The target was plastocyanin from Isosphaeraceae, possibly a single domain of the protein.

Target sequence: MKYLFLFPAACVLILVGSPRGSAAEQNGDNPSETKAITVTAKSLSFDPKKLEVHVGDTVVWTNQARTKHTATSDDEGKTFDTNEIAPGKSSKSVKFEREGEFRYHCKVHGKTMSGTIVVKARAK

Starting minibinder sequence: SRVRRLLRLARRIYRYLKRNGVDEEDADEIRILIKKIRKLLYSEEYVFSEERLYKFINEYKNYSNLVNRYYRKYGRYLQ

Predicted complex (target, then binder):
Amino acid sequence: MKYLFLFPAACVLILVGSPRGSAAEQNGDNPSETKAITVTAKSLSFDPKKLEVHVGDTVVWTNQARTKHTATSDDEGKTFDTNEIAPGKSSKSVKFEREGEFRYHCKVHGKTMSGTIVVKARAK
Amino acid sequence: SRVRRLLRLARRIYRYLKRNGVDEEDADEIRILIKKIRKLLYSEEYVFSEERLYKFINEYKNYSNLVNRYYRKYGRYLQ
């Protein structure tokens, strides 16, 4: 016990580091790289309600509620539609390829449950 | 007002679900919807512009549609 914190538990960094698995591990914060961002679907809300991303980024919706949800763009899903996301599950990735403001809602709950994705130009 | 009547209906549905311990998912959603409707009710006196009126009406419609979905599901049990 007393030796656990005496180990260069820095070696423990290795297990924290599962860095291989963390994919974007190399340069997750590189402004030139595309990012994968998560939006959380909760009871009647998306968190964050308004998300700013850059061209080429992907977004995944994770459903933390106990009811099914969708993230469906307000143009009847023409721009994007995750379809049903079961409780505890995540959506497929949605890639945003052009600048704009894209409003969306949960098809199950209507516009009472809505959000916005703002897509900005990528920094040079 | 219409918003007050909507709030009363949402509360009746919520009380039914809590009393019977069923459909916890719907009960949680209705609880949050009640909070949204209360905020809308309190804003009713401050609708001074066409923009605010349009926003108010759209919020009422959205909340009403969702409450009515629950009412279709549970309405026959409300006593």

Every structure described here, and every gain, loss or lack of change in binding, is a computational estimate rather than a measurement.

The first step swapped the binder's leucine 33 to valine and arginine 69 to leucine. Carrying both, it was predicted to bind less well than the starting design, which remained the incumbent. In helix 2, Leu33 had grazed the target's Leu44 and Thr112, while valine reached only Leu44. In helix 3, Arg69 had hydrogen-bonded to the backbone of the target's Val108, which leucine merely brushed. The binder's Glu25 gained contacts with the target's Ala65 and Arg66, but its Glu29 stopped packing against Thr67 and His109. Neither swap could be blamed individually.

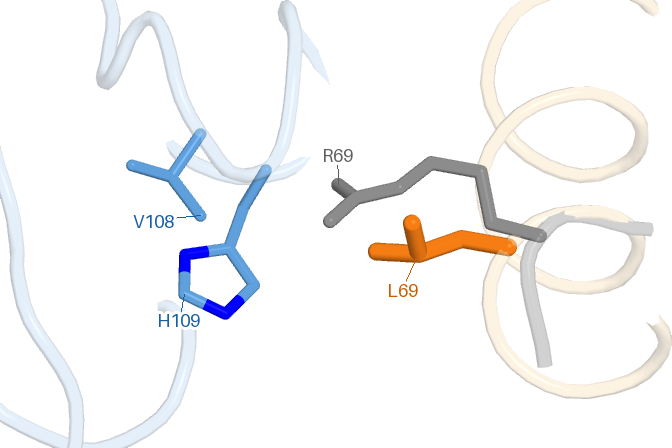
Arginine 69 to leucine near the target's Val108 and His109, with the old side chain gray, the new one orange and target residues blue. Here and below, any dashes link polar atoms that lie close in one sampled model; the text follows the consensus of the predictions, so the two can differ.

The isoleucine 32 to tyrosine variant was expected to bind far less avidly than the incumbent. Ile32, in helix 2, had rested against the target's Ser43 and Leu44, and with tyrosine the binder could not be placed reliably. The large ring probably did not fit where a compact aliphatic side chain had sat.

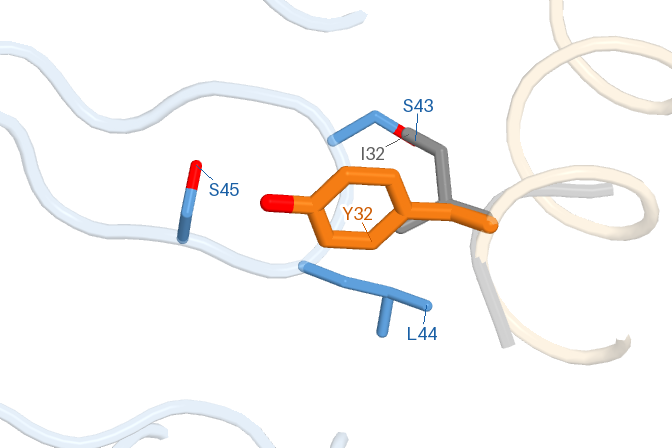
Isoleucine 32 to tyrosine beside the target's Ser43, Leu44 and Ser45.

Next came glutamate 25 to arginine with lysine 36 to serine, and there was reason to expect much weaker binding. These helix 2 residues had packed against the target, Glu25 on Arg66 and Thr67 and Lys36 on Thr112. No dependable complex emerged. A positive charge beside the target's Arg66 may have been repelled, although shortening residue 36 could also have mattered.

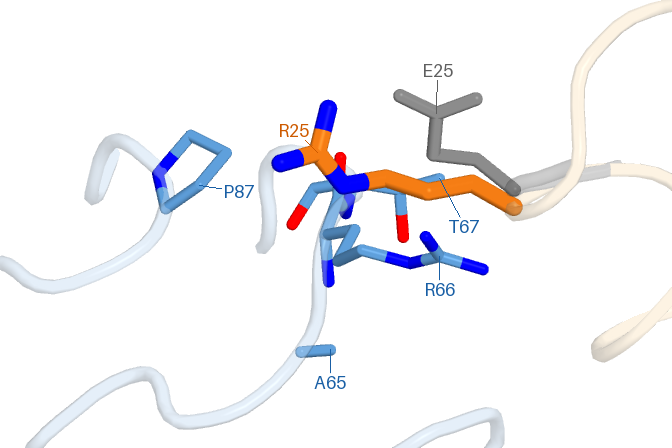
Glutamate 25 to arginine, overlaid on the earlier pose, near the target's Ala65, Arg66 and Thr67.

Engineered into the incumbent, glutamate 29 to tyrosine and arginine 69 to leucine greatly loosened predicted binding. Glu29 had lain against the target's Leu44, Thr67 and His109 and hydrogen-bonded to the latter two. The variant had no trustworthy binding mode. Leu69 had allowed a defined complex in the first step, so suspicion fell on the bulky, uncharged tyrosine.

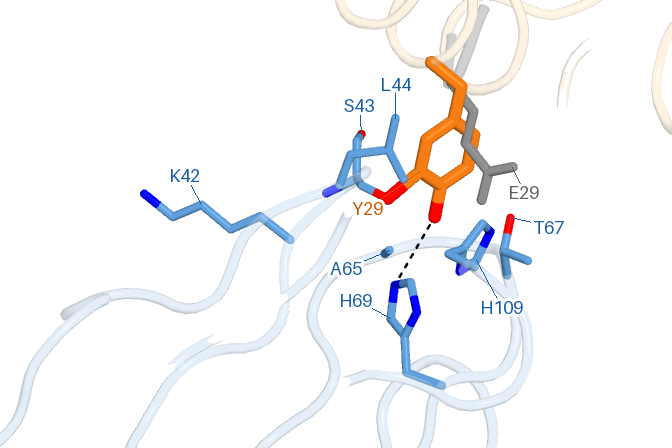
Glutamate 29 to tyrosine among the target's Ser43, Leu44, Thr67 and His109.

With glutamate 24 to serine and arginine 69 to methionine, the binder was improved in modelled binding, and this design became the incumbent. In the loop before helix 2, Glu24's salt bridge to the target's Arg66 gave way to a hydrogen bond from serine. Met69 only skimmed the target's Val108, giving up the arginine's hydrogen bond. Both original interactions were evidently dispensable, but the contacts did not explain the gain or show which swap supplied it.

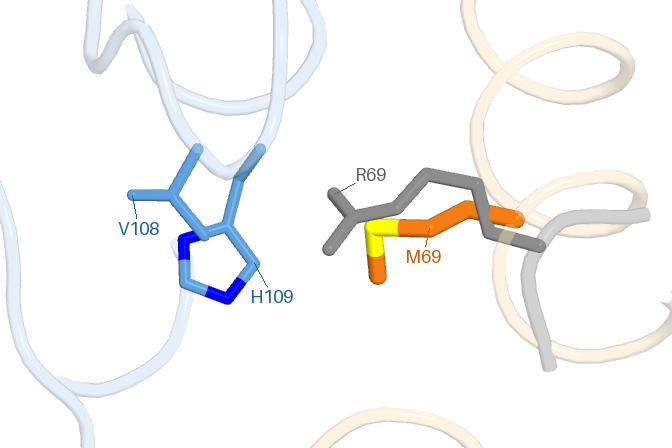
Arginine 69 to methionine near the target's Val108 and His109.

The glutamate 29 to leucine variant was predicted to bind less avidly than the incumbent. Leucine still packed against the target's Leu44 and His109, and reached Ser43, but it lost touch with Thr67 and could form neither of glutamate's hydrogen bonds. This lone swap suggested that the site needed polar partners as well as packing.

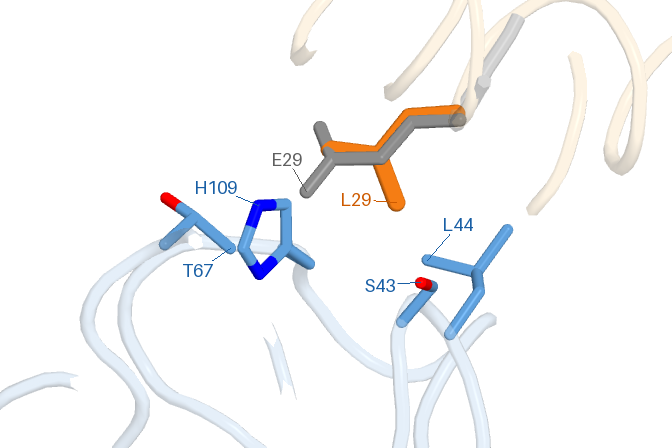
Glutamate 29 to leucine beside the target's Ser43, Leu44, Thr67 and His109.

Swapping glutamate 25 to serine gave reason to expect stronger binding, and the swap was carried forward. Residue 25 leaned on the target's Arg66 both before and after, so the contacts offered no clear explanation. The glutamate had formed no salt bridge there, and perhaps a small polar residue kept the useful contact with less flexible side chain to immobilize.

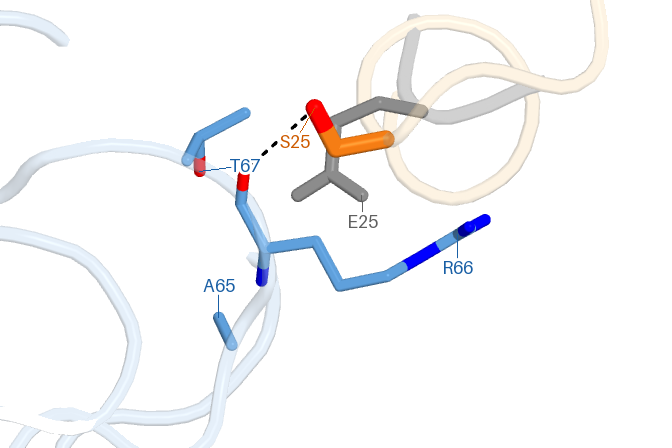
Glutamate 25 to serine near the target's Ala65, Arg66 and Thr67.

Introduced together, isoleucine 32 to leucine and leucine 33 to phenylalanine sharply loosened computed binding. Ile32 had packed on the target's Ser43 and Leu44, while Leu33 lay at the fringe of Leu44 and Thr112. The variant found no convincing position on the target. Both residues stayed hydrophobic, which pointed to shape as the difficulty, whether from altered branching at 32 or added bulk at 33.

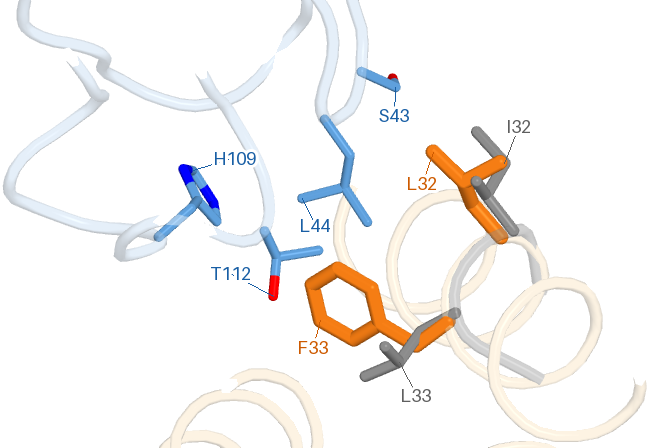
Isoleucine 32 to leucine and leucine 33 to phenylalanine, overlaid on the earlier pose, near the target's Ser43, Leu44 and Thr112.

Carrying leucine 33 to glutamine and leucine 66 to phenylalanine, the binder was severely impaired in predicted binding. Leu66, in helix 3, had nestled against the target's Leu44, His109 and Thr112, and the variant's placement was too uncertain to read new contacts. A ring may have crowded that site. Since Leu33 made so little contact with the target, glutamine there might instead have disturbed the binder's own packing.

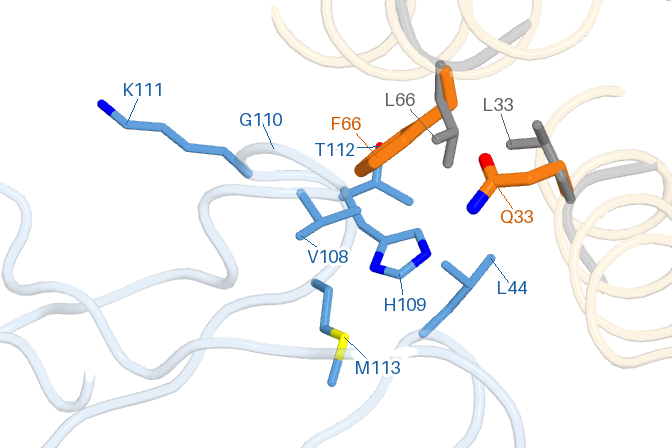
Leucine 66 to phenylalanine and leucine 33 to glutamine, overlaid on the earlier pose, near the target's Leu44, His109 and Thr112.

The variant with glutamate 29 to aspartate and lysine 36 to methionine was expected to bind more avidly than the incumbent, and replaced it. Asp29 kept the hydrogen bonds to the target's Thr67 and His109 and added one to Ser43, while packing on Leu44 and Thr67 but no longer on His109. Where Lys36 had met the target's Thr112, Met36 lay against Leu44. The binder's Ile32 lost its contact with Ser43. A shorter acid seemed to suit the polar cluster, and methionine the hydrophobic leucine, but their contributions were not separated.

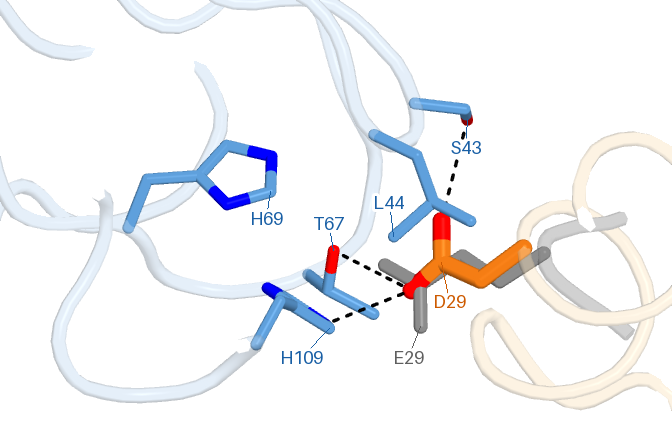
Glutamate 29 to aspartate among the target's Ser43, Leu44, Thr67 and His109.

Serine 24 to alanine with leucine 66 to phenylalanine gave reason to expect much weaker binding. Ser24 by then only grazed the target's Arg66, and alanine made no lasting contact. Phe66 kept the target's Leu44 and Thr112 but exchanged His109 for Met113. Other contacts shifted: the binder's Ile32 moved from Leu44 to Ser43, Leu33 settled on Leu44, Asn62 moved its packing from Lys111 to Thr112, and Ser25 left Arg66. This suggested that the ring had pushed the binder into a poorer seat, although the alanine could not be cleared.

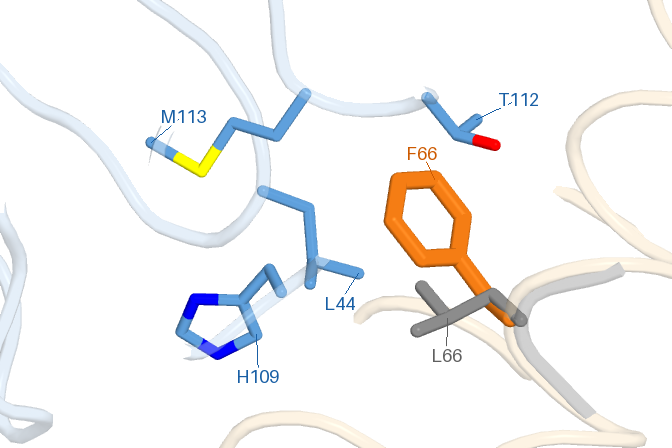
Leucine 66 to phenylalanine, with the old binder overlaid on the new pose, beside the target's Leu44, His109, Thr112 and Met113.

Built into helix 3, lysine 61 to arginine and asparagine 62 to glutamate greatly loosened modelled binding. Residue 61 had no persistent contact with the target in either form. Asn62 had packed on the target's Lys111 and made a backbone hydrogen bond with Thr112. Glu62 kept the packing but bonded to the backbone of Lys111 instead. The binder's Met36 gained contact with Thr112, while its Asp29 lost the hydrogen bond to Thr67. The longer side chain at 62 may have shifted the fit across the interface.

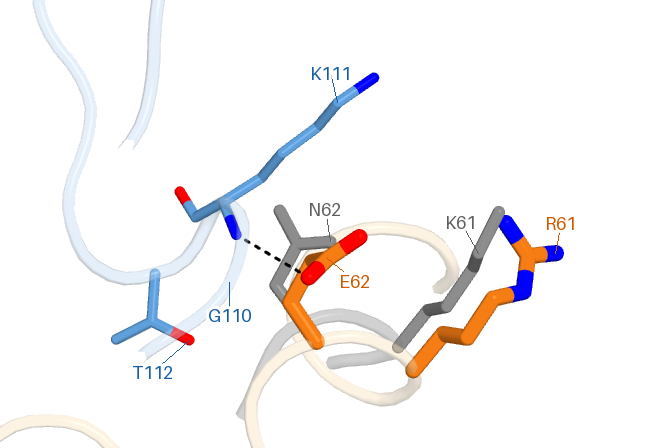
Asparagine 62 to glutamate and lysine 61 to arginine near the target's Gly110, Lys111 and Thr112.

With methionine 36 to isoleucine and leucine 66 to isoleucine, the binder was badly impaired in predicted binding. Both original residues had packed on the target's Leu44, with Leu66 also meeting His109 and Thr112, and no reliable complex remained. Isoleucine branches close to the backbone, so it may have lacked the reach or shape needed at either site.

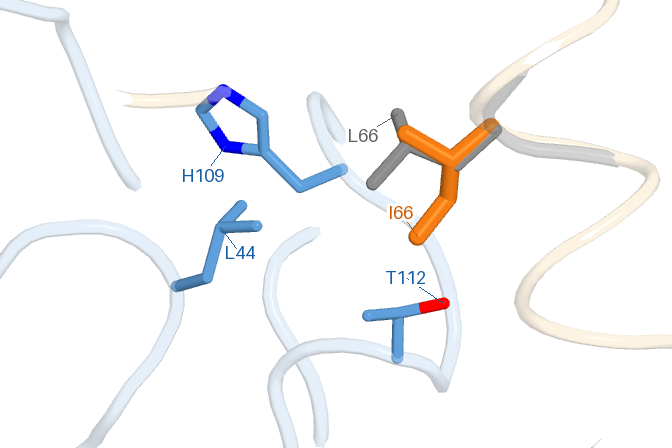
Leucine 66 to isoleucine, overlaid on the earlier pose, beside the target's Leu44, His109 and Thr112.

The asparagine 62 to aspartate variant was predicted to bind about as well as the incumbent and was not kept. Aspartate, nearly the same size, preserved the packing on the target's Lys111 and the backbone hydrogen bond with Thr112, which the binder's Met36 now also touched. No salt bridge to Lys111 appeared. Length seemed to matter more than charge here.

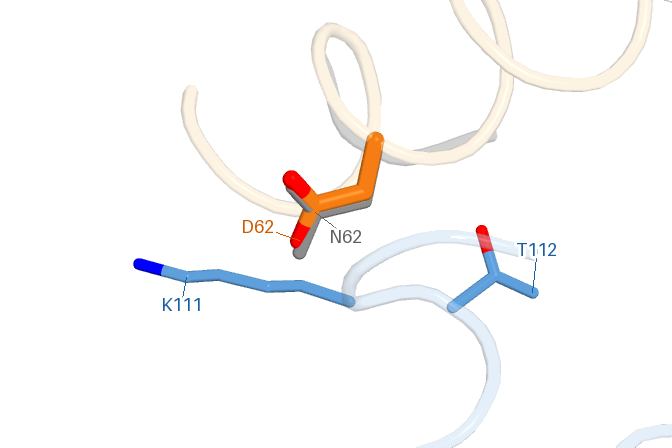
Asparagine 62 to aspartate beside the target's Lys111 and Thr112.

For methionine 36 to lysine with asparagine 62 to glutamate, there was reason to expect far weaker binding. The restored Lys36 left the target's Leu44 for Thr112. Glu62 again bonded to the backbone of the target's Lys111 in place of Thr112, and the binder's Asp29 again lost its hydrogen bond to Thr67. The same pattern with a different companion swap strengthened the case against glutamate at 62, though losing the methionine may have added to the cost.

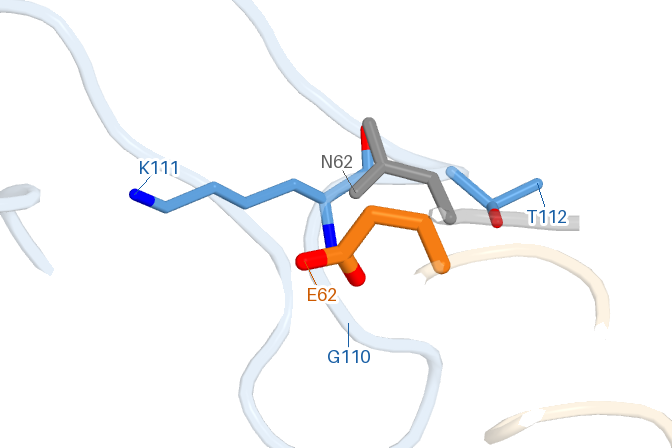
Asparagine 62 to glutamate near the target's Gly110, Lys111 and Thr112.

Placed in the incumbent, aspartate 23 to tyrosine and aspartate 29 to serine sharply loosened computed binding. The loop residue Asp23 had formed a salt bridge with the target's Arg66, and Asp29 had hydrogen-bonded to Ser43, Thr67 and His109. The variant could not be positioned with any certainty. Tyrosine could not supply the charge, and serine was probably too short to bridge the polar cluster, so either loss might have sufficed.

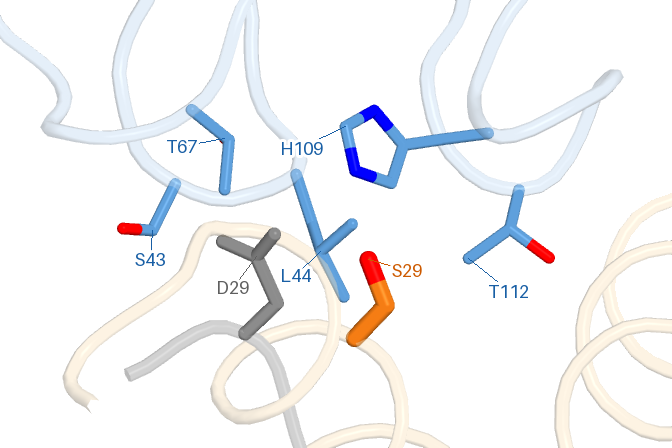
Aspartate 29 to serine, overlaid on the earlier pose, among the target's Ser43, Leu44, Thr67 and His109.

Carrying serine 25 to glutamate and aspartate 28 to glycine, the binder was heavily impaired in modelled binding. Ser25 had rested on the target's Arg66 and Thr67, and Asp28 had formed a salt bridge with Arg66. No credible binding mode was found. Earlier designs had accommodated Glu25, making glycine the likelier cause, since it removed the charge and could have destabilized helix 2.

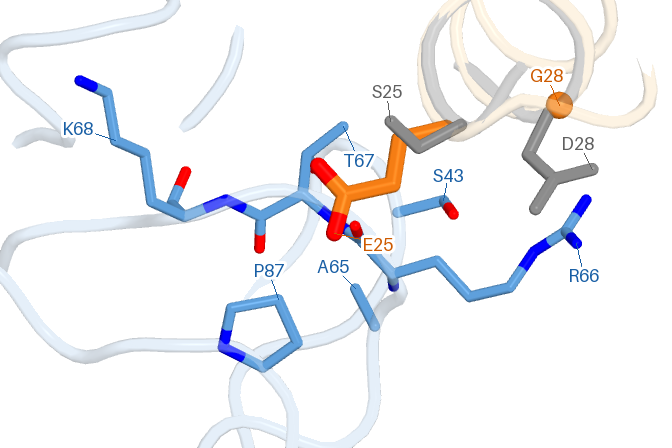
Serine 25 to glutamate and aspartate 28 to glycine, overlaid on the earlier pose, near the target's Arg66 and Thr67.

The variant with leucine 33 to phenylalanine and tyrosine 63 to serine was expected to bind far less avidly than the incumbent. Tyr63, in helix 3, had packed on the target's Thr112, while Leu33 only brushed that residue and Leu44. The complex was again ill defined. Serine probably left a gap where the ring had been, but phenylalanine at 33 had also featured in an earlier steep decline, so the cause stayed unresolved.

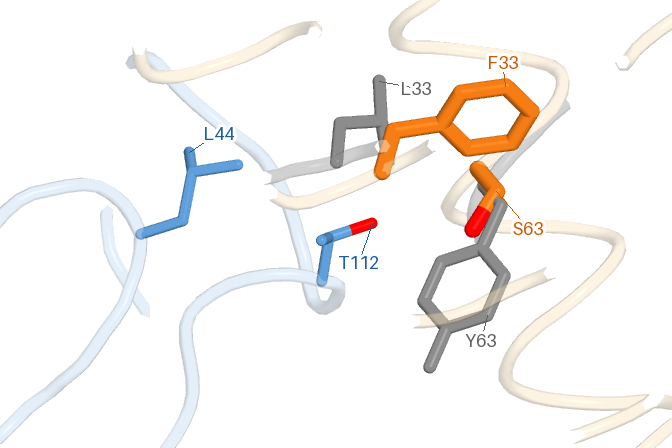
Tyrosine 63 to serine and leucine 33 to phenylalanine, overlaid on the earlier pose, near the target's Leu44 and Thr112.

The best design overall carried glutamate 24 to serine, glutamate 25 to serine, glutamate 29 to aspartate, lysine 36 to methionine and arginine 69 to methionine. It was predicted to bind far better than the starting design, with a confidently modelled interface.

Final minibinder sequence: SRVRRLLRLARRIYRYLKRNGVDSSDADDIRILIKMIRKLLYSEEYVFSEERLYKFINEYKNYSNLVNMYYRKYGRYLQ

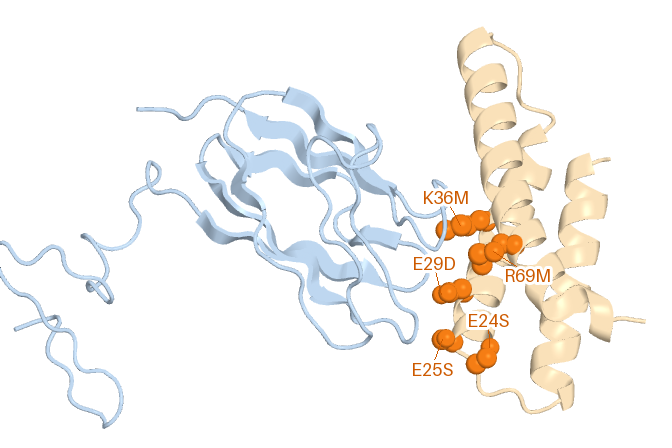
The whole final complex, with the target pale blue, the binder pale orange and the side chains that differ from the start as orange spheres.

The predictions favored a binder that met the target's loops with compact acids and closely fitted hydrophobic residues. Binder position 29 did best with a carboxylate, with aspartate in the top design bonding to the target's Ser43, Thr67 and His109. The target's Leu44 was covered by the binder's Ile32, Met36 and Leu66. On one flank, the binder's Asp23 and Asp28 paired with the target's Arg66, with serine preferred to glutamate at 25. On the other, a short Asn62 or Asp62 met the target's Lys111 and Thr112, and the binder's Tyr63 packed on Thr112. Neither a salt bridge from position 24 nor a hydrogen bond from 69 was needed.

The clearest things to avoid, on these predictions, were leucine at 29 and tyrosine at 32, each tested alone. Evidence from paired swaps also argued against aromatic rings at 29, 33 and 66, glutamate at 62, arginine at 25, and removing the aspartates or Tyr63. Even conservative replacements among Ile32, Leu33, Met36 and Leu66 fared poorly in combination, suggesting that this surface favored particular side-chain shapes over hydrophobicity alone.